The target is an iron-containing redox enzyme family protein from Burkholderiaceae.

Target sequence: MTNSEQLMQVLRTYVTQYPQTDMAQPAVFAGYLAFIHDVIIASEHILEAASERSSGELQRFFSEHLEEEHGHAEWLEEDLASAGIDLAARLVVTEAVAMAGSQYYLIRHIDPAAVLGYMAVLECFPMSKEQVEKLEEIHGQKLCRTLRYHATHDVQHGADVLKMIDALPSEQLGIVIQNAVQTALYFISAASKFAQRGDEKLATLSLH

Starting minibinder sequence: MIFFFFYFSEEYIIYLLVAAGLDLPEDEIRELLRLLRDRFPGPVYDEDGEFHFEFASAEEYFDAWLLVMRFLRERRRR

Modelled complex:
């Protein structure tokens, strides 16, 4: 059984607990976008730190992904602004902070390869072009611009992460899996908040 | 992208093959798609006829993913 098969079998237990999320509701969608924004910002910093603490193929992999993610948070800020949503008027999503802090600890004090587990959660469950099109019909093309770019250009990212995980020495797999599990739990926690009630603060601000 | 969308496209399967270092002929790719179609309900085709699976649950997605990985592993074996 490959390393990525072991990781995906462990993730199965957690991903199946992800809450039903009705992205057609504006407050739910706004909360989702706010969380994604905070994750994208954190990911840029995390990939930079991981690259600085890695060598060889792993360092190159992190550096190349950083180049591909650079600037996307600003795109999403512009998207949200087009719908009257000002992210500067709200607190950062707690789970994005927790996710970022845990990666810095892992990078500095444990093993930067653990970041591959964080990336697997982010990249292995992409939104399709068809799913973005449905959201565009509901929320407008301007609000969904960054999502469409990712659905169009990032399809291979999940497979690339799994390939890197499969190349790891067996002694590094445990921390990669552990980090994937904790990342999935933070995503579930964030989603439980916006899926049921939406981001009440963000939705309120977007109406003002 | 994030938040656990559960689908396969032909494009995603092709990227999995490339990541595995495999260059399977079209008839073996069609065999894989047939195995997925036989096991899992309702693939959805888009406007240009691309084969596309929307899974009813995360459990079905993971079952399909493992089936794909087993299929690829068998083709890598000498």
């Amino acid at each position: 059984m490959t390393n990525s098969e072991q990781l995906m079998q462990v993730l199965r237990t957690y991903v199946t607990q992800y809450p039903q999320t009705d992205m057609a509701q504006p407050a739910v969608f706004a909360g989702y976008l706010a969380f994604i924004h905070d994750v994208i910002i954190a990911s840029e910093h995390i990939l930079e730190a991981a690259s600085e603490r890695s060598s060889g193929e792993l360092q190159r992999f992190f550096s190349e992904h950083l180049e591909e993610e650079h600037g996307h948070a600003e795109w999403l800020e512009e998207d949200l602004a087009s719908a009257g949503i000002d992210l500067a008027a709200r607190l950062v999503v707690t789970e994005a902070v927790a996710m970022a802090g845990s990666q810095y600890y892992l990078i500095r004090h444990i093993d930067p390869a653990a970041v591959l587990g964080y990336m697997a959660v982010l990249e292995c469950f992409p939104m399709s072009k068809e799913q973005v099109e449905k959201l565009e019909e509901i929320h407008g093309q301007k609000l969904c611009r960054t999502l469409r770019y990712h659905a169009t250009h990032d399809v291979q990212h999940g497979a690339d992460v799994l390939k890197m995980i499969d190349a790891l020495p067996s002694e590094q797999l445990g921390i990669v899996i552990q980090n994937a599990v904790q990342t999935a739990l933070y995503f579930i926690s964030a989603a439980s908040k916006f899926a049921q009630r939406g981001d009440e603060k963000l939705a309120t601000l977007s109406l003002h | 992208m994030i938040f656990f969308f559960f689908y396969f496209s032909e494009e995603y399967i092709i990227y999995l093959l490339v990541a595995a270092g495999l260059d399977l002929p079209e008839d073996e790719i069609r065999e894989l798609l047939r195995l997925l179609r036989d096991r899992f309900p309702g693939p959805v085709y888009d406007e240009d006829g691309e084969f596309h699976f929307e899974f009813a649950s995360a459990e079905e997605y993971f079952d399909a993913w493992l089936l794909v990985m087993r299929f690829l592993r068998e083709r890598r074996r000498r």

Every structure and every effect on binding described here is a computed prediction, not a measurement.

## Variant 1: F5K and Y15H

Editing the binder with F5K and Y15H leaves predicted binding about level, so the starting design stays. Binder F5, in the N-terminal loop, rests against target P126, M127 and Q131. Lysine keeps only Q131, adding a backbone hydrogen bond to it, and brings a positive charge near target K134. In the binder's first helix, histidine at 15 meets target V155 and Q156 just as tyrosine does. Gains and losses may cancel.

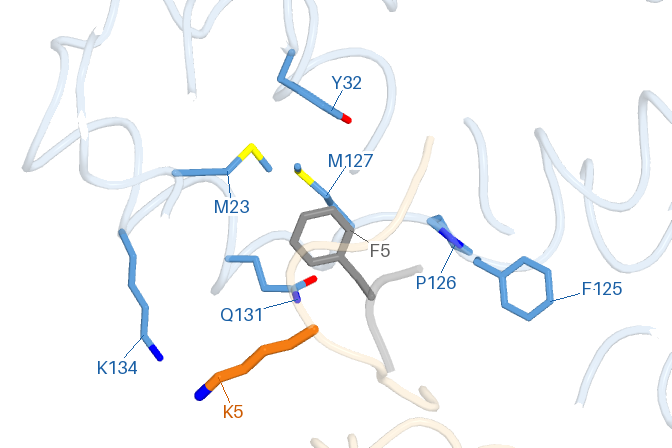
F5K near target P126, M127, Q131 and K134, with the old side chain gray, the new one orange and target residues blue. Dashes in these pictures mark polar contacts in a single prediction; the text goes by what most predictions agree on, which may be fewer bonds.

## Variant 2: F4M and Y7N

With F4M and Y7N, the binder comes out ahead in the prediction, and both edits are kept. Methionine at 4 retains phenylalanine's contacts with target V15, Y18, F125 and F187, though not V121, and the backbones of binder M4 and F5 now hydrogen-bond to that of target F125. In the first strand, binder Y7 simply lies against target P126 and S128, whereas asparagine hydrogen-bonds to the P126 backbone and to Q131. A flexible nonpolar side chain and a short polar one may let the main chains pair up, but neither edit can be credited alone.

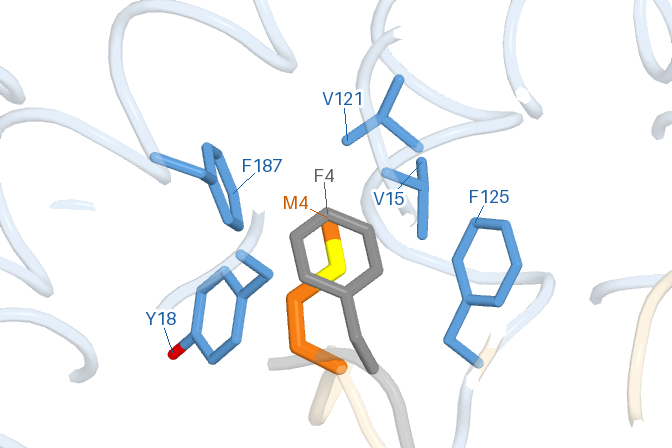
F4M among target V15, Y18, V121, F125 and F187.

## Variant 3: A58D and D63A

A58D and D63A make a far poorer predicted binder and are discarded. Before the edits, in the binder's third helix, A58 touches target V15 and T16, and D63 forms a salt bridge with target R12. The variant cannot be placed reliably on the target, so its contacts are unknown. Pushing a carboxylate against valine and removing a salt bridge are both plausible costs.

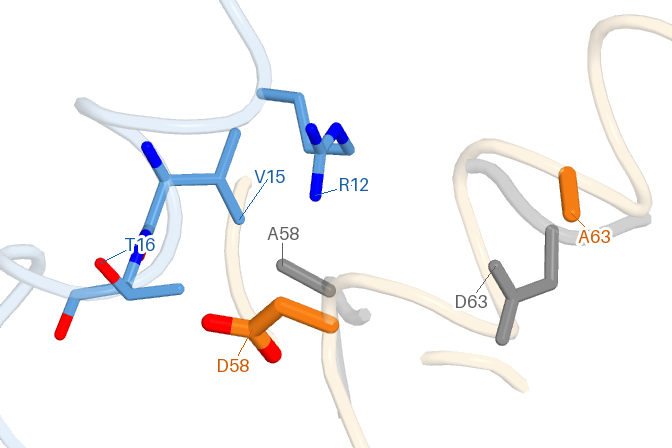
A58D and D63A with target R12, V15 and T16.

## Variant 4: L66Y

L66Y is expected to leave affinity essentially unchanged and is not adopted. Binder L66, in the third helix, touches target Q9. Tyrosine keeps that contact and hydrogen-bonds to the backbone of target E5 and Q9. Such bonds may only repay the cost of taking a hydroxyl out of water.

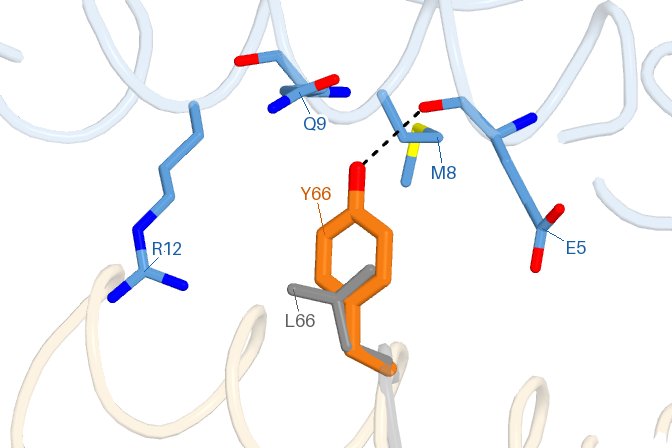
L66Y beside target E5, M8, Q9 and R12.

## Variant 5: I2S and E59D

The variant carrying I2S and E59D is predicted to bind much more tightly and becomes the best design so far. At loop position 2, isoleucine's contact with target H150 gives way to a hydrogen bond from serine to the backbone of target M127, while binder M1 gains target I40. In the third helix, aspartate at 59 preserves the salt bridge to target R12, adds a backbone hydrogen bond to it and leaves target T16. The smaller polar side chains may seat the binder better, though their shares cannot be separated.

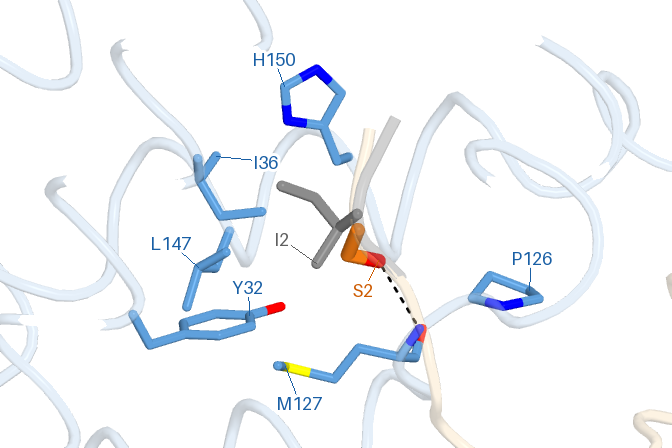
I2S near target P126, M127, L147 and H150.

## Variant 6: A19R

A19R is inferior by the score, so alanine stays. Binder A19, in the first helix, sits against target A159 and K163. Arginine leaves A159 and forms a salt bridge with target D160, but its charge lies close to K163, and binder Y15 loses target V155. Repulsion and added bulk probably outweigh the new ion pair.

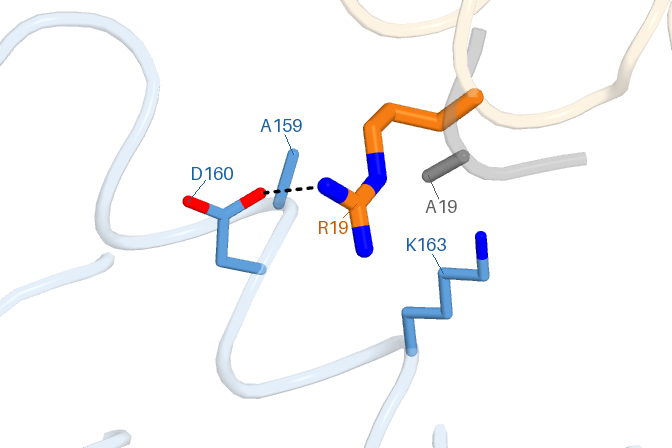
A19R beside target A159, D160 and K163.

## Variant 7: L66F

L66F is expected to enhance affinity and is carried forward. In the design being edited, binder L66 only grazes target Q9 and R12. Phenylalanine lies across target E5, M8 and Q9, suggesting that its broad ring covers this helix more fully. Tyrosine brings no gain in variant 4, so a ring alone is not enough: either its hydroxyl or the earlier sequence around it could account for the difference.

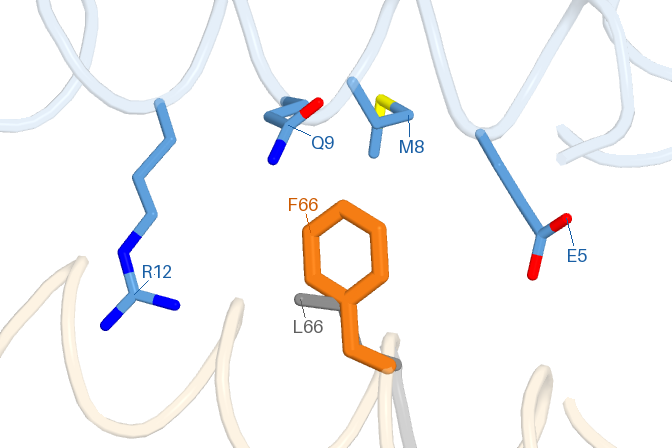
L66F with target E5, M8, Q9 and R12.

## Variant 8: F6Q and Y61M

Together, F6Q and Y61M come out far behind in the prediction and are dropped. Binder F6 covers target V15 and F125, while glutamine merely brushes target Q131. In the third helix, methionine at 61 still meets F125 but lacks tyrosine's hydrogen bond to the backbone of target C124. Binder F3 also loses target F35 and I36. Uncovering a nonpolar patch may unsettle the loop, although either edit could contribute.

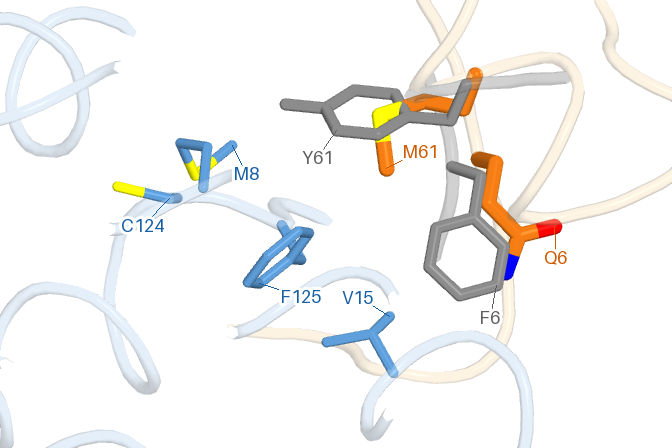
Y61M and F6Q around target M8, V15, C124 and F125.

## Variant 9: W65F and L72I

By the score, W65F with L72I roughly ties the best design so far, which is retained. Binder W65, in the third helix, contacts target E5, M8 and L162. Phenylalanine gives up E5 but holds the nonpolar pair, which may be what matters here. Neither leucine nor isoleucine at binder position 72 makes lasting contact with the target.

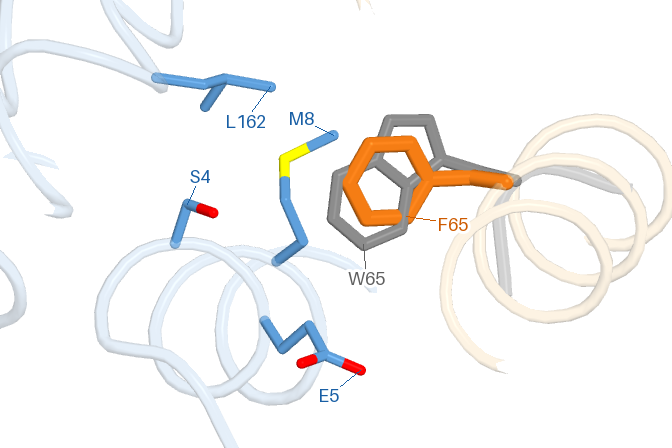
W65F near target S4, E5, M8 and L162.

## Variant 10: F5I and F66H

After F5I and F66H, the binder is predicted to bind much more weakly, and neither edit is kept. Binder F5 spans target M23, M127 and Q131, but isoleucine reaches only Q131, and the backbone bonds from binder positions 4 and 5 to target F125 disappear. Histidine at 66 holds target Q9 while losing E5 and M8. Both sites give up contact with a target methionine, a good partner for phenylalanine, so both may share in the loss.

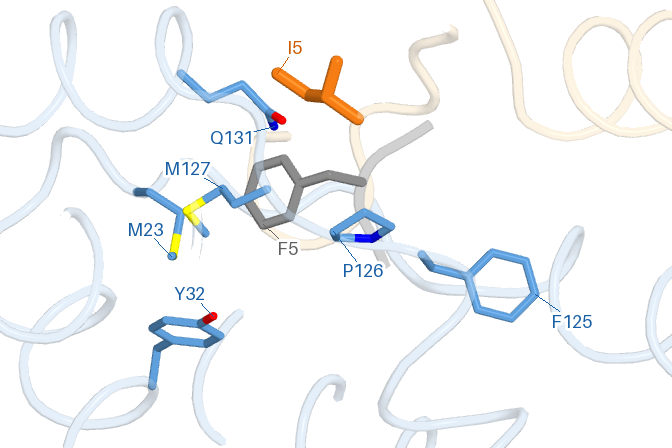
F5I among target M23, F125, M127 and Q131.

## Variant 11: N7T

N7T gives a poorer predicted binder, so asparagine remains. Threonine keeps the hydrogen bond to the backbone of target P126 and the contact with target S128, but not the hydrogen bond to target Q131. This single edit suggests that asparagine's longer reach is useful because it bridges P126 and Q131.

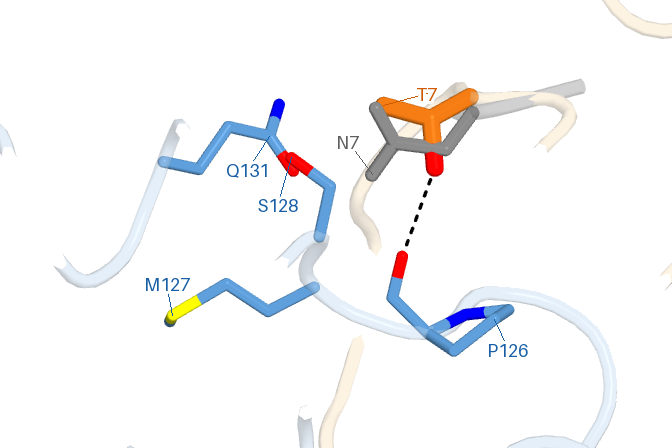
N7T beside target P126, M127, S128 and Q131.

## Variant 12: M4Y and F5M

The pair M4Y and F5M is expected to reduce affinity and is set aside. Binder M4 nestles against target V15, Y18 and F125, whereas tyrosine only skims target Q20 and Q131. Methionine at 5 retains just target M127, and both positions lose their backbone pairing with F125. The rigid, polar-tipped tyrosine may fit the hollow poorly, but its effect is entangled with the loss of the ring at 5.

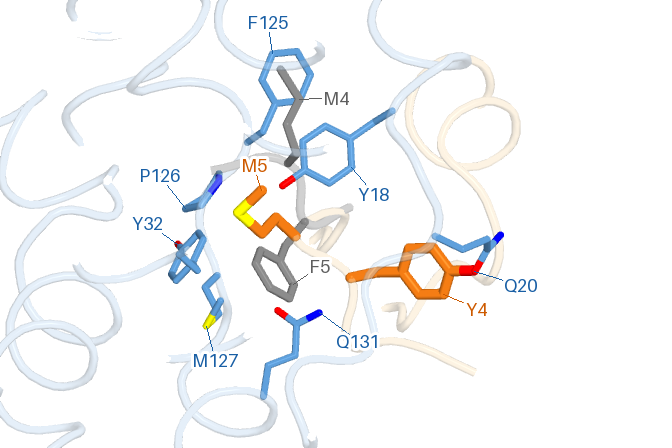
F5M and M4Y near target Y18, Q20, F125, M127 and Q131.

## Variant 13: F5G and M69Q

F5G with M69Q falls behind the best design so far in the prediction and is not kept. Glycine at 5 preserves the backbone bond to target F125 and adds one to target Q131, but has no side chain to cover target M23 and M127. Binder M4 also loses target V15. In the third helix, glutamine at 69 touches target E5 as methionine does. The contacts point toward the missing ring, without proving it responsible.

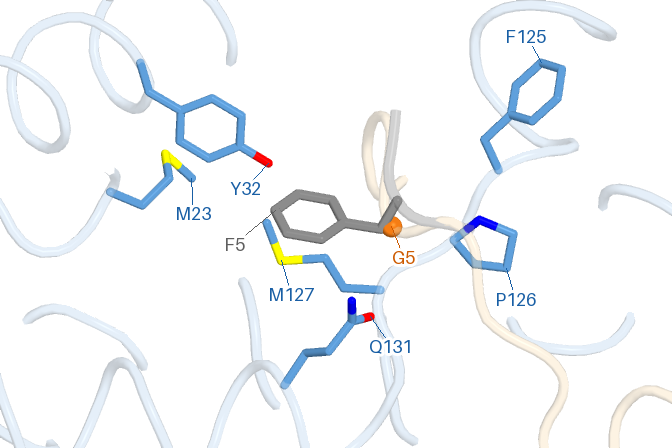
F5G with target M23, F125, M127 and Q131.

## Variant 14: Y61W

Y61W makes neither a better nor a poorer predicted binder, and tyrosine stays. Tryptophan gives up the hydrogen bond to the backbone of target C124, keeps target F125 and adds target M8. Extra nonpolar contact seems to make up for the lost bond.

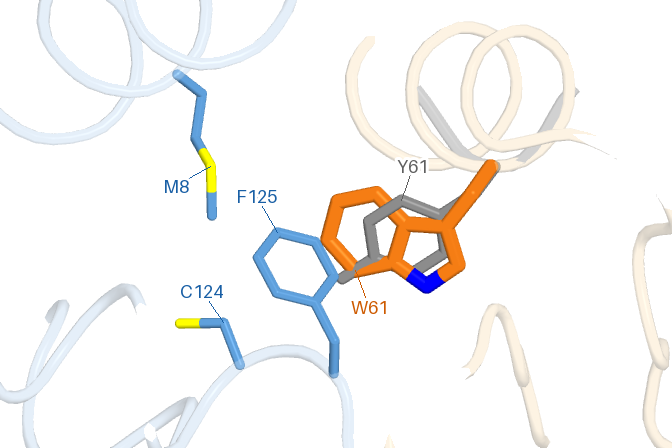
Y61W beside target M8, C124 and F125.

## Variant 15: F5G and N7Y

Combining F5G and N7Y is inferior by the score, and both edits are dropped. Glycine again keeps the backbone bond to target F125 while losing the ring's packing. Tyrosine at 7 touches target S128 but makes neither of asparagine's hydrogen bonds, to target P126 and Q131. Both glycine variants also separate binder F3 from target F35 and binder M4 from target V15, hinting that F5 helps position its neighbors.

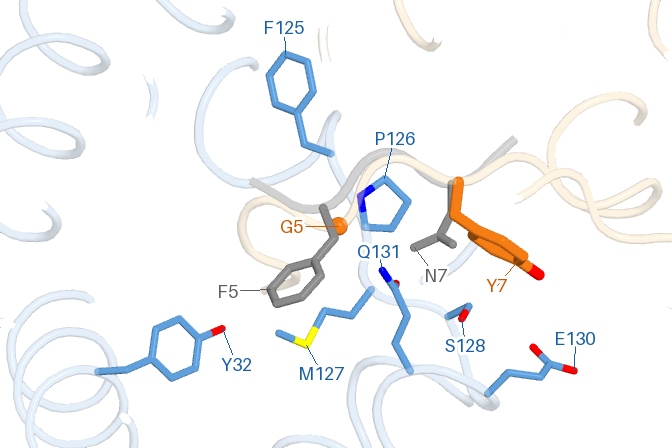
F5G and N7Y near target F125, P126, M127, S128 and Q131.

## Variant 16: M4Q and D63T

M4Q and D63T are expected to reduce affinity sharply and are rejected. Glutamine at 4 leaves target V15 and F125, including the backbone bond, to lie against target Y18, Q20 and T21 and hydrogen-bond to T21. The loop rearranges, with binder F3 losing target F35 and I36. Threonine at 63 replaces the salt bridge to target R12 with a hydrogen bond. Both variants that remove binder D63 fare very badly, but each carries another edit that could be responsible.

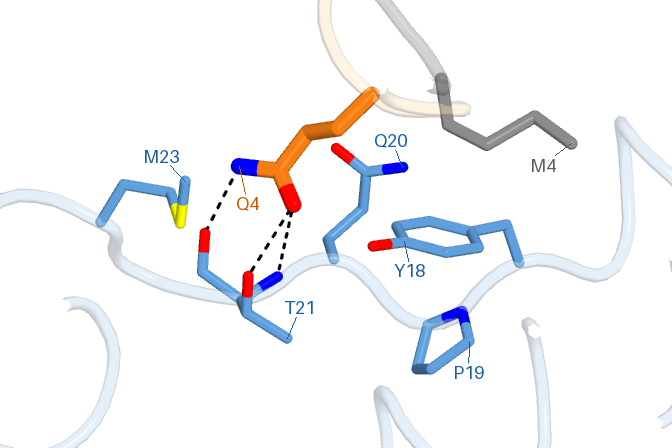
M4Q near target Y18, Q20 and T21, with the old binder laid onto the new pose.

## The overall best design

The best design is variant 7, which carries I2S, F4M, Y7N, E59D and L66F and is predicted to bind far more tightly than the start, with a confidently modelled interface.

Final sequence: MSFMFFNFSEEYIIYLLVAAGLDLPEDEIRELLRLLRDRFPGPVYDEDGEFHFEFASADEYFDAWFLVMRFLRERRRR

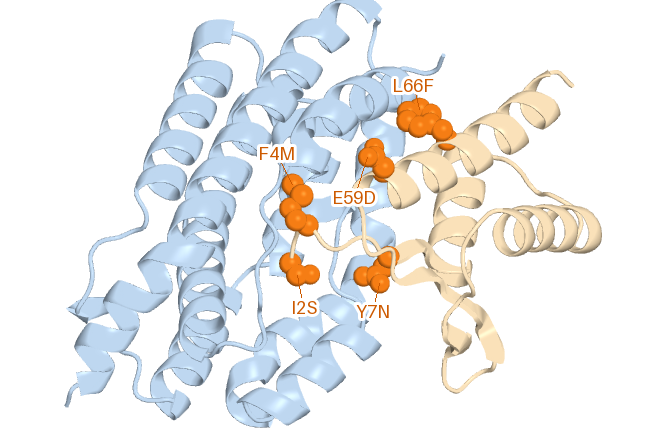
The final complex, with the target pale blue, the binder pale orange and side chains that differ from the start as orange spheres.

## What this target wants

The predictions favor a binder whose N-terminal loop pairs its backbone with target F125 and presents nonpolar side chains at F3, M4, F5 and F6. Short polar residues flank these: binder S2 bonds to the target backbone, and N7 bridges target P126 and Q131.

In the binder's third helix, they favor a small A58, acidic D59 and D63 facing target R12, and aromatic rings at 61, 62, 65 and 66 around target M8 and F125. Position 61 tolerates tryptophan and 65 phenylalanine, while phenylalanine does best at 66.

Single edits argue against threonine at binder position 7 and arginine at 19, beside target K163. Paired edits argue, less directly, against polar replacements at 4 or 6, removing the ring at 5, placing a charge at 58 and giving up the acid at 63.